The binder covers a surface of a Burkholderia pseudomallei fimbrial protein made of several strands and their neighbouring loops. Phenylalanine and proline side chains give it nonpolar patches, and acidic residues and a lysine lie among them. The binder is a nanobody, and residues are numbered sequentially along each chain, not by an antibody scheme.

Target sequence: GATAFDISVSCDEYAGNVVTSFEHGPTANENGNLDVEDPNDGQSATGVQIQLVNGDVSPIKVGDLSTMKTVPVEASTPTPIPFFARYYATGKSGAGKVRTHVTFVIQML

Starting nanobody: QVQLVESGGGLVQAGGSLRLSCAASGFTVSLAWMAWYRQAPGKEREWVAAIWALIDTTKYADSVKGRFTISRDNAKNTVYLQMNSLKPEDTAVYYCYVQGPDNYWGQGTQVTVSA

Predicted complex (target, then binder):
């Protein structure tokens, strides 16, 4: 299944479009997905990655701005930017803990 | 082509209720993130409620929590906003929104809450 989350944006004096950019960091991989942290600790899940997905269910490639959606925001009002996180199988899955992380930047357009 | 058509707005006394509808075509409601926004005269448009239809998860702005409920009917390809305990400050044009390749908005429906 998928897990919904959002990033809520409130800009004091800006009204217009914003875009979220997930940055390439230690967990980002060649598939554009996120790796499970601590893969060799004997407790972490194997054979899976975490894929980020836009609110319209289109996949995100981490580090690739062309896969992100623009969202209209209004001055001084919170606006959610929707996402999903889902498991992406890379082989035979092994049970375990799933932890990952990614940095994001909000760009005003 | 994506189209959103709102209905159900009107004049209501404070404390009353209205149900807004957003009939969608050109996409499947059950897969989409959809939201209601509103804009009062002289104010910025603000987000009100959202539904992650794929997993049936909802979220609300603080100003409407406990009073408004967003829901969907997949058979009618429609999203609803049930508005209870209405206050004069809820007076606004209400817009339906869906995220897609572009930002898609309905034409809006006026809600007026009299004191």

Every structure and every effect on binding described here is computed, not measured. At the start, the nanobody's CDR2 lies over target A4, D6, V57 and F84, its CDR1 meets G55, P80 and P82, and its CDR3 reaches G55, D56, K69 and P72. Framework residues extend the interface to E74 and T77. Each design makes one substitution in the template, meaning the best nanobody so far, which is initially the starting sequence.

Relative to the template, Q to R at position 99 greatly weakens the predicted association with the target. This CDR3 glutamine hydrogen bonds to the backbone of target G55 and D56 and rests against K69. With arginine the complex cannot be placed reliably, so there are no new contacts to read. A longer, positive side chain may fit poorly beside the target's lysine. The template keeps Q99.

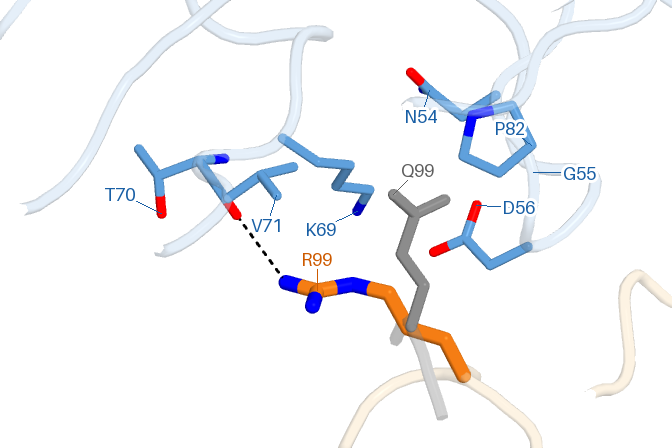
Q to R at position 99 near target G55, D56 and K69, with the old side chain in gray, the new one in orange and target residues in blue. Each close-up shows one of several predicted models, with close polar atoms joined by dashes; only those that persist from model to model count as bonds in the text.

The next design has K to T at position 59, in CDR2, and predicted affinity worsens sharply. The lysine lies against target D6, forms a salt bridge with it and hydrogen bonds to S8. The threonine variant has no dependable binding geometry. Being short and neutral, threonine probably cannot replace either the reach or the charge, and K59 stays.

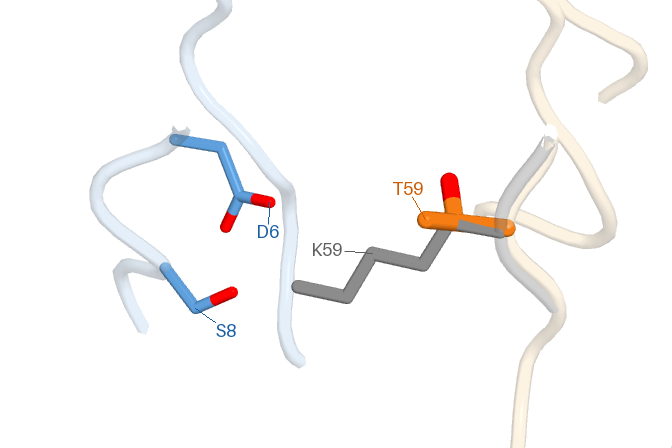
K to T at position 59 beside target D6 and S8, with the variant laid onto the earlier design's pose.

With Q to W at position 99, predicted binding goes down steeply. How this variant would sit on the target is uncertain. A rigid indole is much bulkier than glutamine and is unlikely to reproduce its hydrogen bonds to the target backbone at G55 and D56. The substitution is dropped.

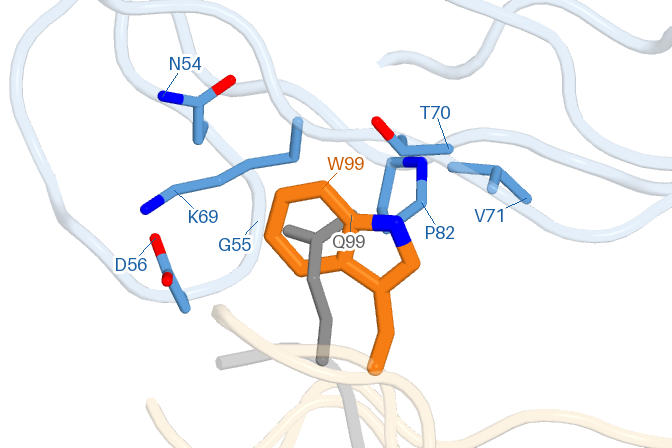
Q to W at position 99 among target G55, D56, K69 and P82.

Swapped into the template, L to K at position 54 severely impairs modelled binding. The CDR2 leucine sits against target V57 and F84, both hydrophobic, and the lysine variant yields no trustworthy arrangement. Lysine may lack the shape for this patch, and it brings a charge that is costly to bury. Leucine is retained.

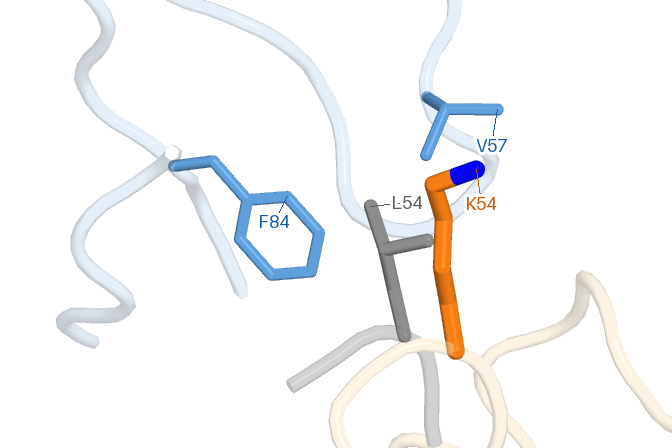
L to K at position 54 next to target V57 and F84.

Introducing L to E at position 31 greatly increases predicted affinity. In CDR1, the leucine only grazes target G55 and V57, and the glutamate is similarly peripheral, brushing D56 and V57. These contacts do not explain the gain. A charged group may suit a largely exposed position better than a hydrophobic one, although nearby D56 is also acidic. The design with E31 becomes the template.

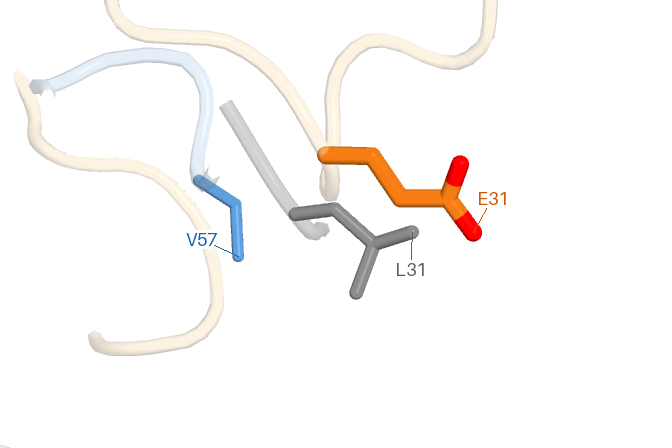
L to E at position 31 near target V57.

When Q to L at position 99 is applied, binding is expected to weaken greatly. In the current template, the glutamine hydrogen bonds to the backbone of target D56 and touches K69 and P82. Leucine keeps the latter contacts and adds G55, but cannot make the hydrogen bond. The framework contacts also change: binder R45 stops lying against target E74, and binder E46 trades T77 for E74, bringing like charges together. Filling the space at 99 appears insufficient without the polar group, and the template stands.

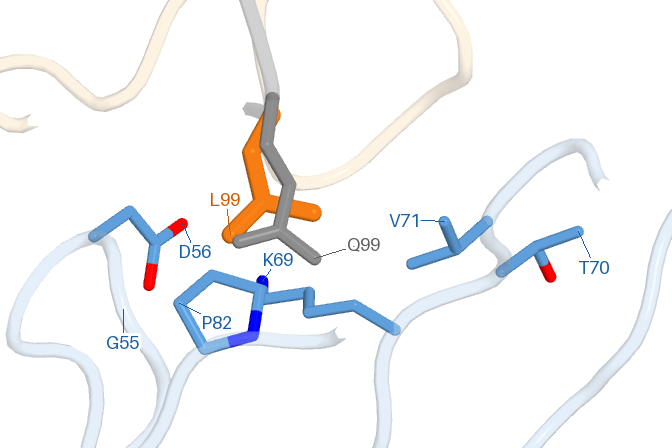
Q to L at position 99 among target G55, D56, K69 and P82.

Compared with the template, L to I at position 54 weakens the predicted association by a wide margin. Leucine here contacts target V57, while the isoleucine variant cannot be positioned with confidence. The two residues match in size and hydrophobicity, but isoleucine branches closer to the backbone. Taken with the lysine result, this suggests that the site depends on leucine's particular shape, so L54 remains.

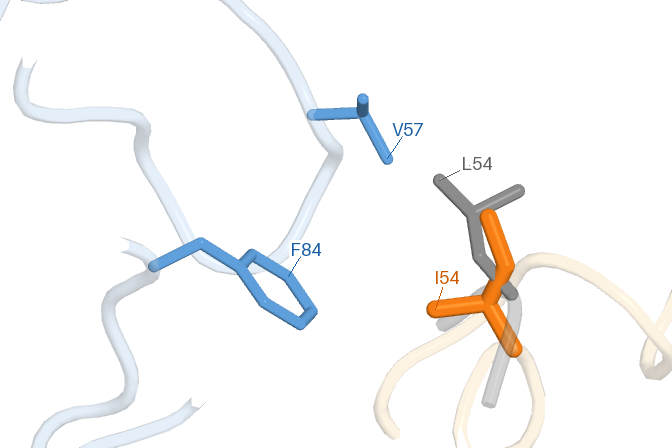
L to I at position 54 next to target V57 and F84.

For Q to E at position 99, computed affinity is far worse. Glutamate has almost the same shape as glutamine, yet no reliable complex emerges. It cannot donate a hydrogen bond, and it would put a negative charge by the backbone of target D56, itself an acidic residue. The neutral amide seems to matter beyond its size, and it is kept.

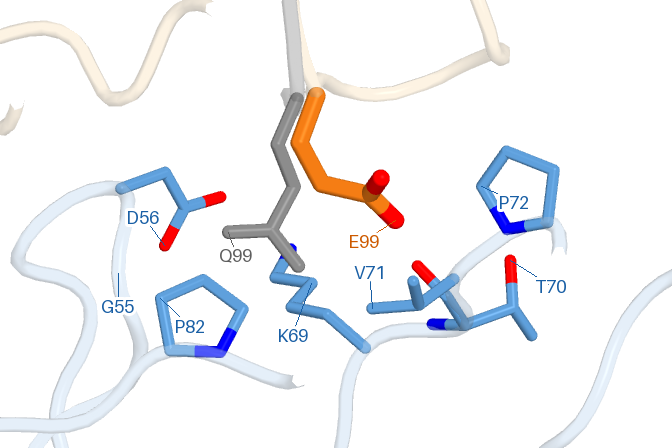
Q to E at position 99 near target G55, D56 and K69, with the variant laid onto the earlier design's pose.

What happens with W to Y at position 33 is that predicted binding goes up substantially. The CDR1 tryptophan covers target G55, P80 and P82. Tyrosine keeps G55 and P82 and gives up P80, while in CDR3 the backbone of binder G100 gains a hydrogen bond to target K69. The smaller ring plausibly preserves an aromatic face against proline while letting the neighbouring loop settle. Y33 joins E31 in the new template.

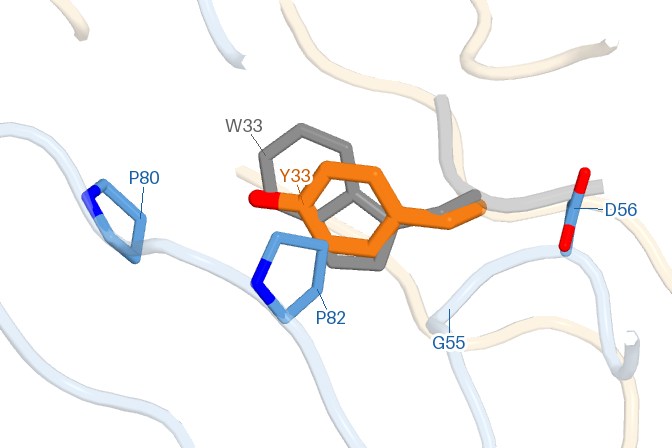
W to Y at position 33 near target G55, P80 and P82.

Placed in this template, G to R at position 100 strongly impairs predicted binding. Arginine hydrogen bonds to the backbone of target D56, but the glycine's backbone bond to K69 disappears. Next door, binder Q99 loses its bonds to G55 and D56 and turns to the backbone of T70. The added side chain seems to disturb the loop's existing hydrogen bonds, and it is not carried forward.

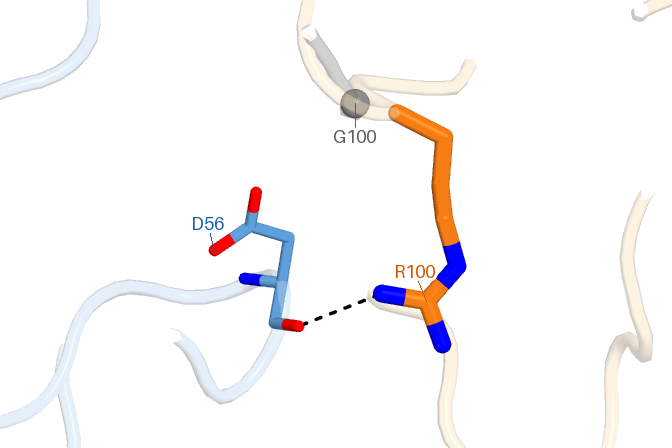
G to R at position 100 beside target D56.

Introducing W to D at position 52 markedly decreases predicted affinity. This CDR2 tryptophan spans target A4, D6, P82 and F84 and hydrogen bonds to the backbone of F83. The aspartate variant has no well-defined placement. Losing the ring presumably leaves a broad, mostly nonpolar patch uncovered, and the new carboxylate could repel target D6. W52 stays.

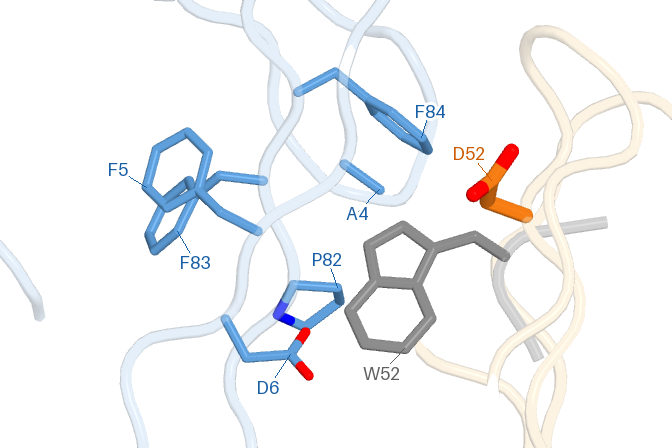
W to D at position 52 among target A4, D6, P82, F83 and F84.

With N to H at position 103, binding is expected to weaken. The CDR3 asparagine simply rests on target P72. Histidine keeps that contact, extends over T70 and V71, and hydrogen bonds to N17 and T70. Binder Y33 and Y37 also gain hydrogen bonds to the target backbone, but the bond from binder G100 to target K69 is lost. That loss may outweigh the additions, though the contacts alone do not settle it. The template keeps N103.

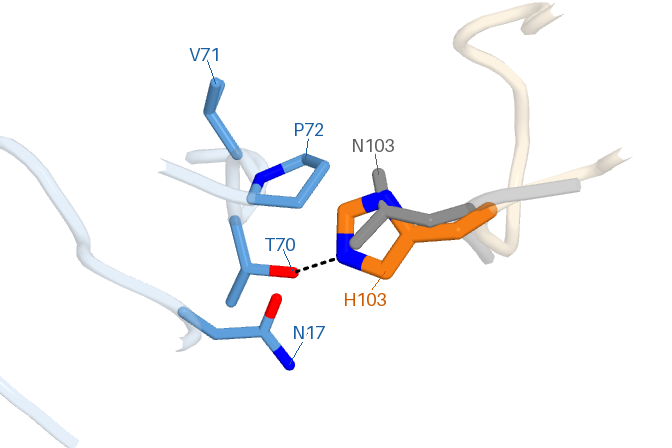
N to H at position 103 near target N17, T70, V71 and P72.

Tried again, now alongside E31 and Y33, Q to W at position 99 greatly weakens the predicted association. Tryptophan lies against target G55, D56, K69 and P82 without the glutamine's hydrogen bonds, and the nanobody shifts on the target. Binder Y33 leaves G55 for D6 and P80, and binder R45 loses its salt bridge to E74. The ring apparently fits only at the expense of the wider interface, and the template is unchanged.

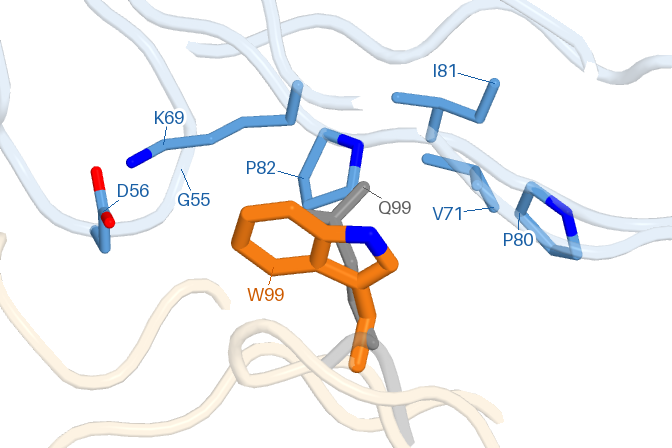
Q to W at position 99 near target G55, D56, K69 and P82, with the old binder laid onto the new pose.

Next comes P to M at position 101, and predicted affinity is about maintained. Both proline and methionine make only glancing contact with target D56 and K69, which probably explains why so different a side chain matters little at this CDR3 position. With no clear gain, P101 remains.

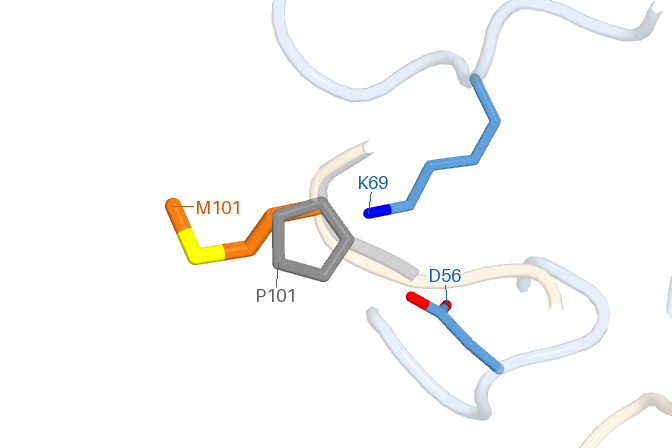
P to M at position 101 near target D56 and K69.

With G to K at position 100, modelled binding goes down. Lysine only skims target D56, and the backbone bond to K69 is lost. Binder Q99 gives up its bond to G55 and gains one to T70. In CDR2, K59 gains a bond to target S8, but L54 and I55 lose contact with F84 and T3, respectively. As with arginine, the cause could be the loss of glycine's flexibility or a positive charge near target K69. G100 stays.

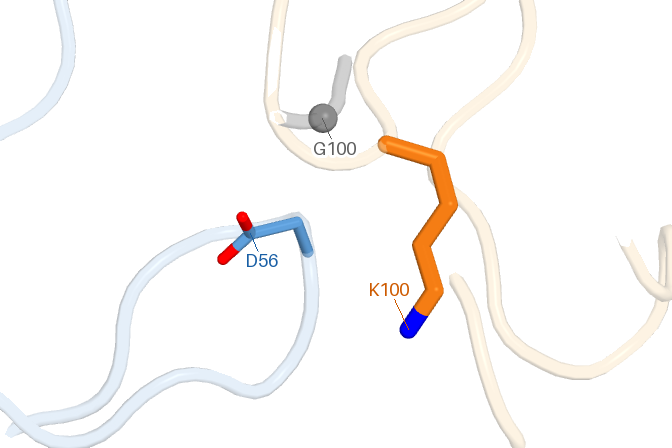
G to K at position 100 beside target D56.

Swapped into the template, Q to Y at position 99 heavily impairs predicted binding. Tyrosine lies against target V71 and P82 instead of bonding to the G55 and D56 backbone. Binder Y33 loses G55, E46 loses T77, and the salt bridge from R45 to target E74 breaks. Like the other replacements here, tyrosine seems unable to stand in for a slim, neutral amide, and it is set aside.

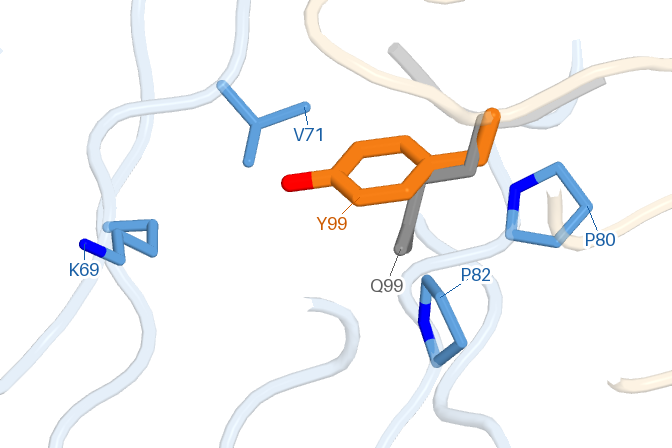
Q to Y at position 99 near target K69, V71 and P82, with the old binder laid onto the new pose.

The best design overall carries L to E at position 31 and W to Y at position 33. It is predicted to bind far better than the start, with a confidently modelled interface.

Final nanobody: QVQLVESGGGLVQAGGSLRLSCAASGFTVSEAYMAWYRQAPGKEREWVAAIWALIDTTKYADSVKGRFTISRDNAKNTVYLQMNSLKPEDTAVYYCYVQGPDNYWGQGTQVTVSA

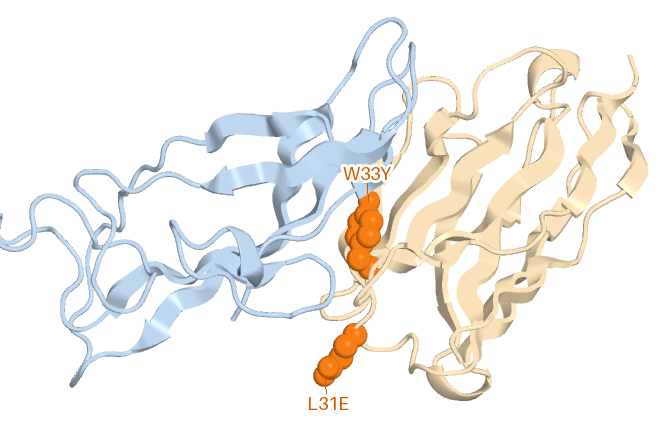
The final complex, with the target in pale blue, the binder in pale orange and the side chains that differ from the start as orange spheres.

Over the target's A4, V57, P82 and F84 surface, the predictions favor a large aromatic at binder position 52 and leucine at 54, with lysine at 59 to pair with target D6. Along target G55, D56 and K69, they favor glutamine at 99 and glycine at 100, which supply hydrogen bonds through side chain and backbone, respectively. In CDR1 they prefer tyrosine to tryptophan at 33, against G55 and P82, and glutamate to leucine at the peripheral position 31. Binder R45 pairs with target E74, W47 covers P80, and Y97 and W105 lie on P72, although these positions are not tested by substitution. Position 101 tolerates methionine.

The changes to avoid, by these predictions, are charged, aromatic or aliphatic replacements for Q99, long basic residues at 100, aspartate at 52, lysine or isoleucine at 54, threonine at 59 and histidine at 103. Added contacts do not by themselves improve predicted binding, so on this target they are best weighed against the hydrogen bonds they displace.